Nanobody edits against a blue copper domain

An arginine, with its long, positively charged side chain, stands out at this site on a blue (type 1) copper domain-containing protein from Chloroflexota. Around it lie loops bearing aspartates, valines and prolines, and a helical pair of alanines. All structures and outcomes here are predictions, with no affinity measurements behind them.

Target sequence: MLSGVPWLTGCGGAAEPIVEMGDGVQFDPLTLTVKVGATVTWQNTSTGMVHTATGDPAAVVDPANVRLPAGAAPWDSGPIRGGGSWSYRFDLPGEYRYCCVPHELAGMVATIVVEP

Starting nanobody: QVQLVESGGGSVQAGGSLRLSCAASGSISSIDTMGWFRQAPGKEREGVAALIVGTGTTYYADSVKGRFTVSLDNAKNTVYLQMNSLKPEDTALYYCAASEFPPYHFDRRVYYSYWGQGTQVTVSA

Predicted structure:
């Protein structure tokens, strides 16, 4: 622990829920499971791409790329530049399918599973 | 970074015309789409028109189709909004905006990363 190594804390799983968006034009992980009330952070690790994390069916070309649990409000990060990040708190349990708008036609979609 | 400066606003009587200009400077090679938005007092900001820089494709809100024309002068890095047959309901603060990708829904302000300070257009009856 004095060596600044979080190896001791790794036994309990992920410390913070992060989704990376890189030059590979995909979300990583493709499915992230969190508890209700968790804040998820999207980080753009690409060298120069603009990404979004968009959970709004009205914002996309193919509505099948976005699906929200009943009663959930739509959300949209807007542009996230390389090196940037955006965070969203999930207060309603369910399965959230979302996409990156600039890369929707390239199939950049993912899922957040929010457990009660 | 991109800077956008609007000009050309003013007061006209209904039926009149105005031409707004938006000069872009800075890291403008990253810009895909130029848009015009407007906000009337007490109302939400709404999309008016947009132009895809690389193709020249244009989009218009239904309320301005046939009356407004967006165009681009690449040599001056300036986008224009020609506004003809103006109506009192066109009275608003007009903003120029820029996006780094072609938004399918040109009127969604969240996709525009850069904004001007706005220029006032007032149309009297």
């Amino acid at each position: 622990m004095l060596s600044g190594v979080p190896w001791l804390t790794g036994c309990g799983g992920a410390a913070e829920p992060i989704v990376e968006m890189g030059d590979g034009v995909q979300f990583d992980p493709l499915t992230l499971t969190v508890k209700v009330g968790a804040t998820v952070t999207w980080q753009n690790t690409s060298t120069g791409m603009v990404h979004t994390a968009t959970g709004d069916p009205a914002a996309v070309v193919d509505p099948a790329n976005v699906r929200l649990p009943a009663g959930a409000a739509p959300w949209d990060s807007g542009p996230i530049r390389g090196g940037g990040s955006w965070s969203y708190r999930f207060d309603l349990p369910g399965e959230y399918r979302y996409c990156c708008v600039p890369h929707e036609l390239a199939g950049m979609v993912a899922t957040i599973v929010v457990e009660p | 970074q991109v800077q956008l400066v609007e000009s050309g606003g003013g007061s006209v009587q209904a039926g009149g015309s105005l031409r707004l200009s938006c000069a872009a400077s800075g890291s403008i090679s990253s810009i895909d789409t130029m848009g015009w938005f407007r906000q009337a007092p007490g109302k939400e900001r709404e999309g008016v028109a947009a132009l895809i820089v690389g193709t020249g494709t244009t989009y218009y809100a239904d309320s301005v189709k046939g009356r407004f024309t967006v165009s681009l002068d690449n040599a001056k890095n300036t986008v224009y909004l020609q506004m003809n047959s103006l109506k009192p309901e066109d009275t608003a603060l007009y903003y120029c905006a820029a996006s780094e990708f072609p938004p399918y829904h040109f009127d969604r302000r969240v996709y525009y990363s850069y904004w001007g300070q706005g220029t006032q257009v007032t149309v009297s009856a």

Numbering runs sequentially along each chain rather than by an antibody scheme. Every edit is in the nanobody's CDR3 loop, and each step modifies the parent, the best design so far.

Initially, binder Glu100 and Arg108 form salt bridges with target Arg81 and Asp56, respectively. Binder Tyr111 and Tyr114 hydrogen-bond to target Asp76 and Arg81, while binder Phe101 lies against target Val50, Pro79 and Pro102.

Problem: What do p.Glu100Met, p.Arg108Lys and p.Ser113Arg do together?

Solution: They are predicted to weaken binding, and the variant has no reliable pose. Glu100's charge is gone, lysine shortens the group that reached target Asp56, and Arg113 puts positive charge near target Arg81. Any of these could matter.

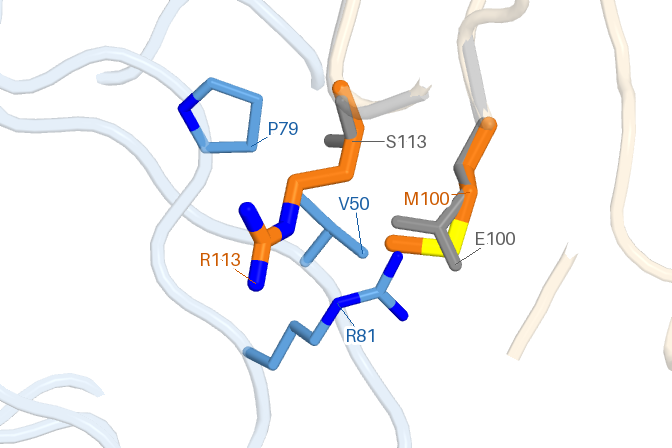
The edits p.Ser113Arg and p.Glu100Met are overlaid on the parent's pose near target Val50, Pro79 and Arg81, with old side chains gray, new ones orange and target residues blue. In every panel, a dashed line is a polar contact in that particular model; some don't hold up in repeat predictions, and the text doesn't count them.

Problem: How does p.His105Met fare?

Solution: It is computed to be unfavorable, with an uncertain pose. His105 touches target Ala59 and hydrogen-bonds to the backbone of Ala58, a bond methionine's side chain cannot supply.

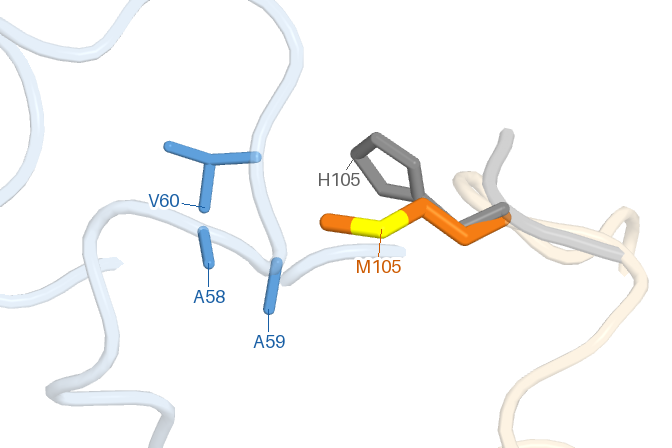
Here p.His105Met is overlaid on the parent's pose by target Ala58, Ala59 and Val60.

Problem: What follows from p.His105Tyr, p.Tyr111Leu and p.Ser113Asp?

Solution: A weaker binder is expected, and its placement is unresolved. Leucine lacks the hydroxyl that bonded to target Asp76, tyrosine may not fit histidine's place, and aspartate adds charge near target Pro79. Their effects cannot be separated.

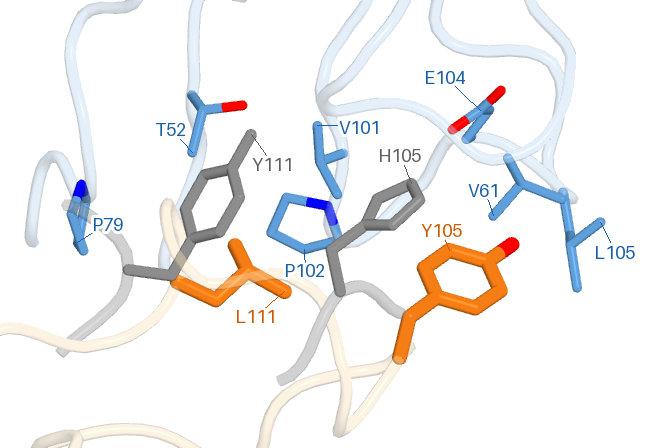
The view shows p.Tyr111Leu and p.His105Tyr with target Thr52, Val61, Val101 and Pro102.

Problem: What is the effect of p.Glu100Lys with p.Val110Leu?

Solution: The pair is predicted to be deleterious and yields no dependable pose. Lysine reverses the charge facing target Arg81, while leucine changes the shape that rested on target Gly78.

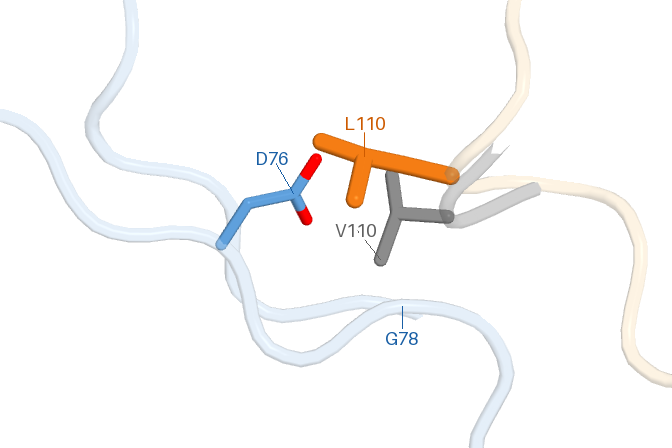
The edit p.Val110Leu appears beside target Asp76 and Gly78.

Problem: How do p.Val110Ile and p.Ser113Met compare with the parent?

Solution: The variant is expected to be a much stronger binder and becomes the parent. Ile110 keeps valine's contact with target Gly78 and adds Asp76. Where serine only grazed target Pro79 and Arg81, Met113 lies against both and Val50. Binder Tyr111 also reaches target Ala59. Fuller nonpolar coverage probably helps, though neither edit can be credited alone.

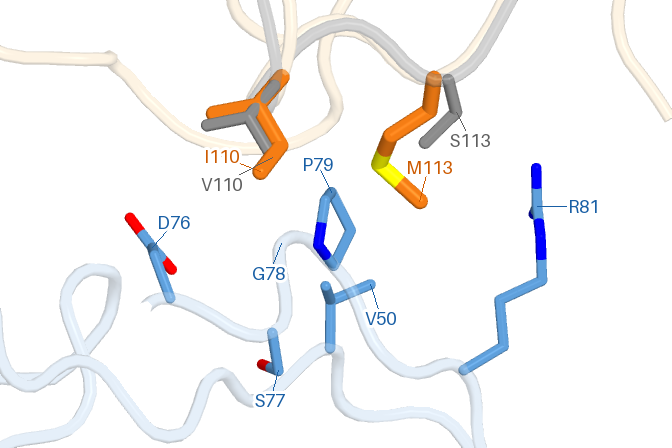
Both p.Val110Ile and p.Ser113Met are shown with target Val50, Asp76, Gly78, Pro79 and Arg81.

Problem: What does p.Pro103Phe do?

Solution: It is predicted to strengthen binding and is carried forward. Proline had no lasting target contact, and phenylalanine merely brushes target Val101. Binder Glu100 and Ile110 lose touch with target Val50 and Asp76, respectively. These contacts do not explain the gain.

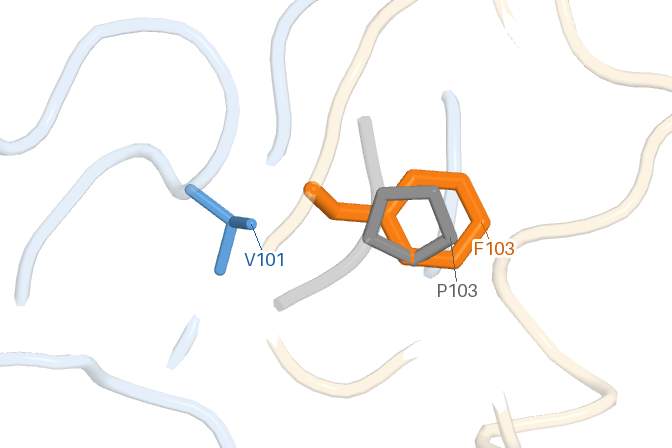
The edit p.Pro103Phe is drawn near target Val101.

Problem: What happens with p.Tyr111Trp and p.Tyr114Trp?

Solution: Together they are computed to be strongly unfavorable, leaving no trustworthy pose. The tyrosines hydrogen-bond to target Asp76 and Arg81, and Tyr111 also covers target Gly78 and Val101. Tryptophan is bulkier and lacks the hydroxyl, which could hurt at either position.

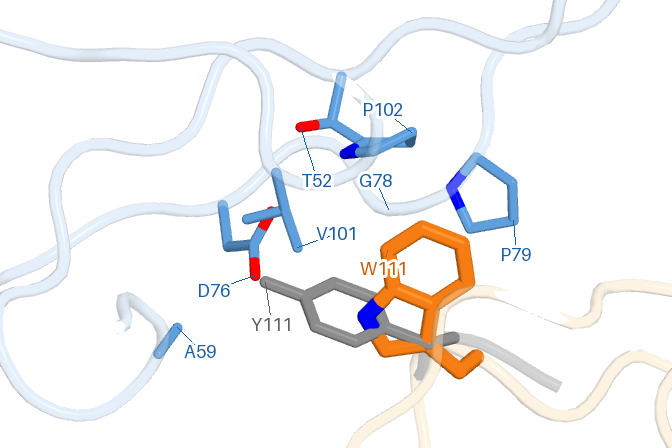
The close-up shows p.Tyr111Trp among target Asp76, Gly78, Pro79 and Val101.

Problem: How does p.His105Met fare in the current parent?

Solution: It is predicted to weaken binding here too. Histidine touches target Ala59 and Val60 and bonds to Val60's backbone. Methionine settles against target Ala58 and Ala59 without that bond, while binder Ile110 regains target Asp76. Nonpolar contact apparently cannot replace the polar ring.

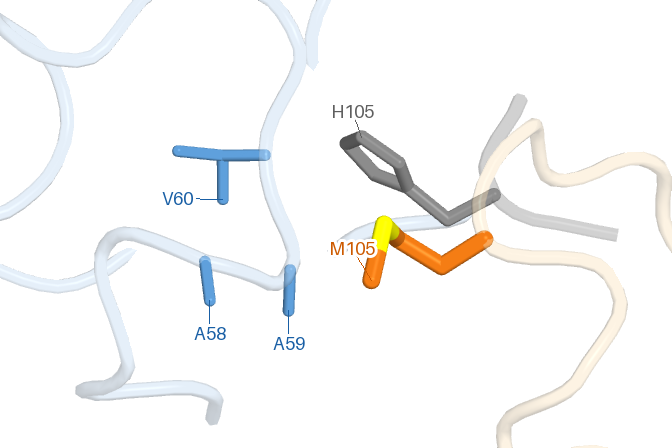
Target Ala58, Ala59 and Val60 are drawn with p.His105Met.

Problem: What comes of p.Phe101Met, p.Tyr104Ser and p.Arg109Glu?

Solution: The set is predicted to be beneficial and gives the next parent. Flexible Met101 keeps phenylalanine's partners and adds target Thr52. Ser104 only skims target Val61, which tyrosine lay against, and position 109 has no persistent contact before or after.

Binder Pro102, His105 and Ile110 gain contact with target Pro102, Ala58 and Asp76, respectively, while binder Met113 loses target Val50. The loop may sit better, but no single edit is isolated.

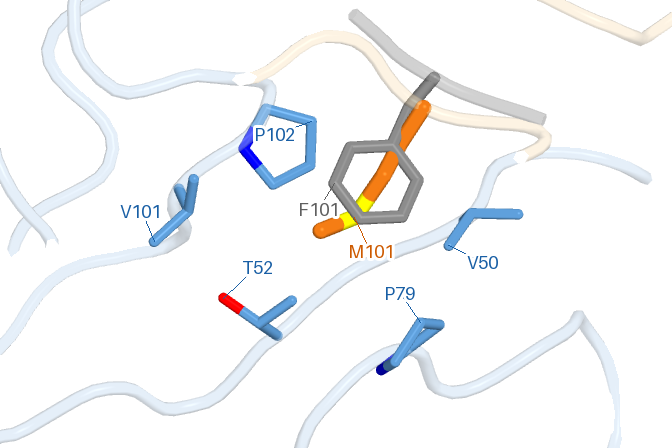
The edit p.Phe101Met is shown among target Val50, Thr52, Pro79 and Pro102.

Problem: What does p.Glu100Lys do by itself?

Solution: It is expected to give a weaker binder. The salt bridge to target Arg81 disappears, and lysine just grazes target Val50. Binder His105 loses its contacts with target Ala58 and Val60, including the Val60 hydrogen bond. Binder Tyr111, Met113 and Tyr114 gain contacts, but these seemingly cannot offset the losses.

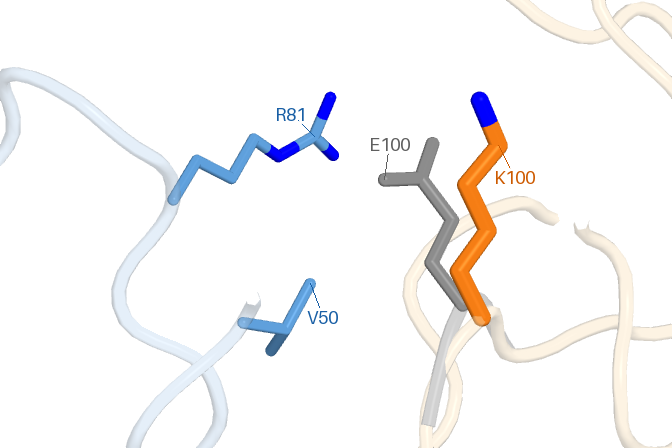
Here p.Glu100Lys appears with target Val50 and Arg81.

Problem: How do p.Arg108Phe, p.Tyr111Arg and p.Tyr114Arg fare?

Solution: They are predicted to be highly deleterious, and the pose is uncertain. Arg108 now bridges target Asp56 and Asp76, which phenylalanine cannot do. Both tyrosine rings also go, and Arg114 brings like charge toward target Arg81.

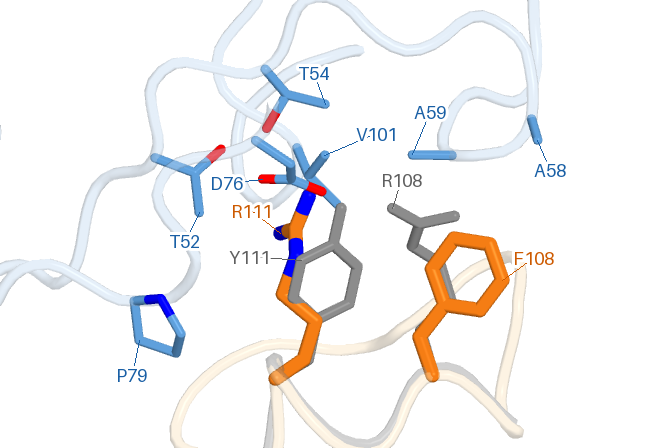
The edits p.Tyr111Arg and p.Arg108Phe are overlaid on the parent's pose near target Ala59, Asp76 and Val101.

Problem: What is the effect of p.Arg108Tyr?

Solution: It is predicted to weaken binding greatly. Tyrosine keeps contact with target Ala59, adds Ala58 and bonds to its backbone, but forfeits the salt bridges to Asp56 and Asp76. Binder His105 also lies less closely against target Val60. Arginine's broad charged tip likely suits the aspartates better than a neutral ring.

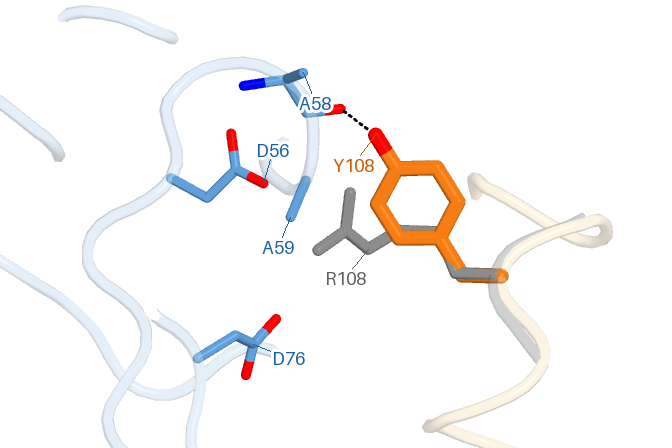
Target Asp56, Ala58, Ala59 and Asp76 surround p.Arg108Tyr.

Problem: What if p.Arg108Tyr comes with p.Tyr111Met?

Solution: A far weaker binder than the parent is expected, with no settled pose. Besides the loss of arginine's charge, methionine removes the hydroxyl facing target Asp76. Since p.Arg108Tyr alone is computed to be costly, methionine's share is unclear.

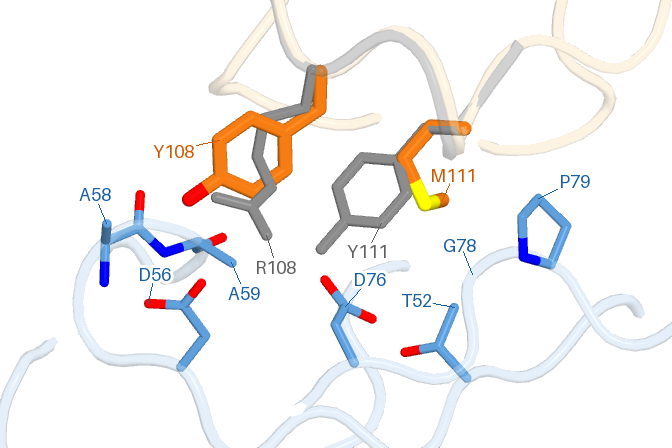
Both p.Tyr111Met and p.Arg108Tyr are overlaid on the parent's pose by target Asp56, Ala59 and Asp76.

Problem: What does p.Pro102Asn do?

Solution: It is predicted to be neutral, and the parent stays. The binder's proline rests against target Pro102, whereas asparagine makes glancing contact with target Val101 and Pro102. The proline contact therefore seems to contribute little.

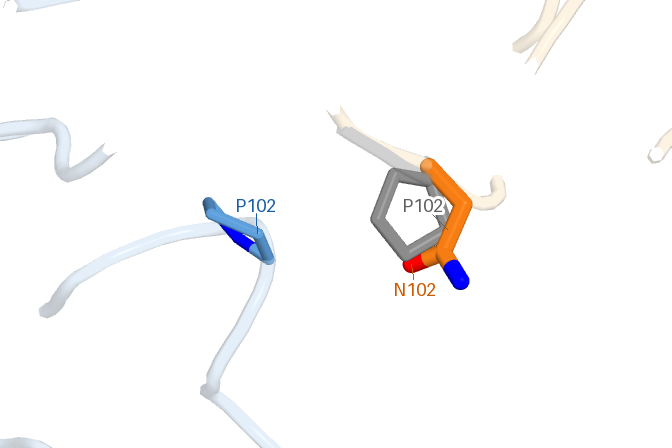
The edit p.Pro102Asn is drawn beside target Pro102.

Problem: What follows from p.Glu100Ile with p.Pro102Val?

Solution: The pair is computed to be unfavorable. Isoleucine touches target Val50 and Arg81 but forms no salt bridge, and valine scarcely reaches target Pro102. Binder His105 loses its bond and contact with target Ala58. The missing charge is a plausible cause, though valine may contribute.

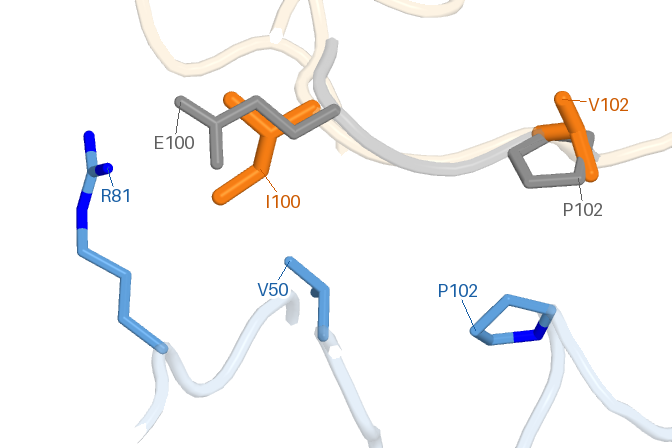
The view shows p.Glu100Ile and p.Pro102Val with target Val50, Arg81 and Pro102.

Problem: How do p.Phe103Trp and p.Arg108Glu compare with the parent?

Solution: They are predicted to weaken binding sharply, with no reliable placement. Tryptophan enlarges a residue that only brushed target Val101. Glutamate would face target Asp56 and Asp76 with like charge, making it the likelier cause.

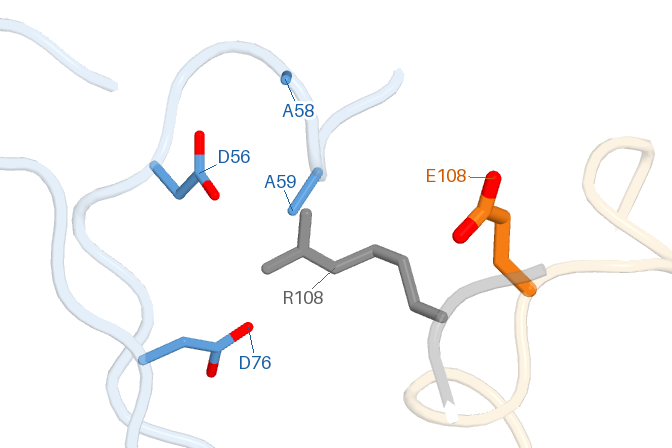
The edit p.Arg108Glu is shown near target Asp56, Ala58, Ala59 and Asp76.

Problem: What happens with p.Met113Glu?

Solution: It is predicted to be deleterious. Methionine lies against target Pro79 and Arg81, but glutamate keeps only Pro79 and forms no salt bridge. This position seems to favor contact along the arginine's side chain over opposite charge.

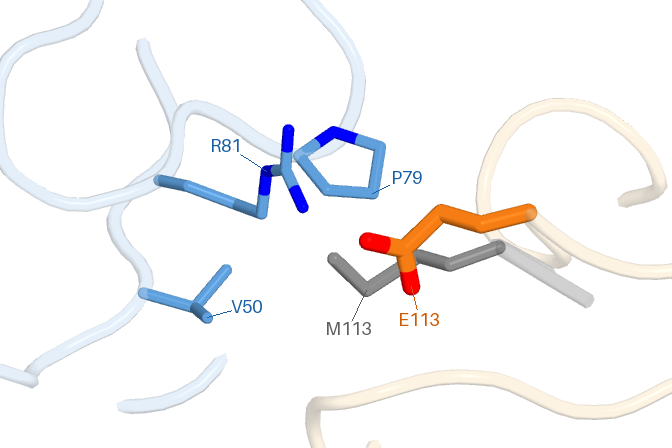
Here p.Met113Glu appears with target Val50, Pro79 and Arg81.

The best design carries p.Phe101Met, p.Pro103Phe, p.Tyr104Ser, p.Arg109Glu, p.Val110Ile and p.Ser113Met. It is expected to be a much stronger binder than the start, and its interface is modelled with confidence.

Final nanobody: QVQLVESGGGSVQAGGSLRLSCAASGSISSIDTMGWFRQAPGKEREGVAALIVGTGTTYYADSVKGRFTVSLDNAKNTVYLQMNSLKPEDTALYYCAASEMPFSHFDREIYYMYWGQGTQVTVSA

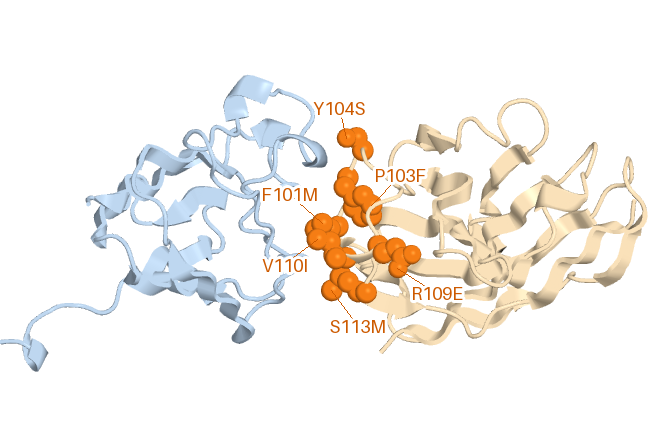
The whole complex shows the target pale blue and the binder pale orange, with side chains that differ from the start as orange spheres.

For this target, the predictions favor a CDR3 with matched polar anchors: Glu100 facing target Arg81, Arg108 between target Asp56 and Asp76, and His105 bonding to the backbone of target Ala58 and Val60. They also favor keeping Tyr111 and Tyr114 for hydrogen bonds to target Asp76 and Arg81, although neither is edited alone.

Around these anchors, the favored designs have nonpolar side chains: Met101 over target Val50, Thr52, Pro79 and Pro102, Ile110 by target Asp76, and Met113 along target Pro79 and Arg81, each introduced alongside other edits. Phenylalanine is preferred to proline at binder position 103 for unclear reasons, and binder position 102 tolerates asparagine. The predictions argue against removing or reversing the charges at binder positions 100 and 108, trading His105 for nonpolar contact, or placing a charge at 113.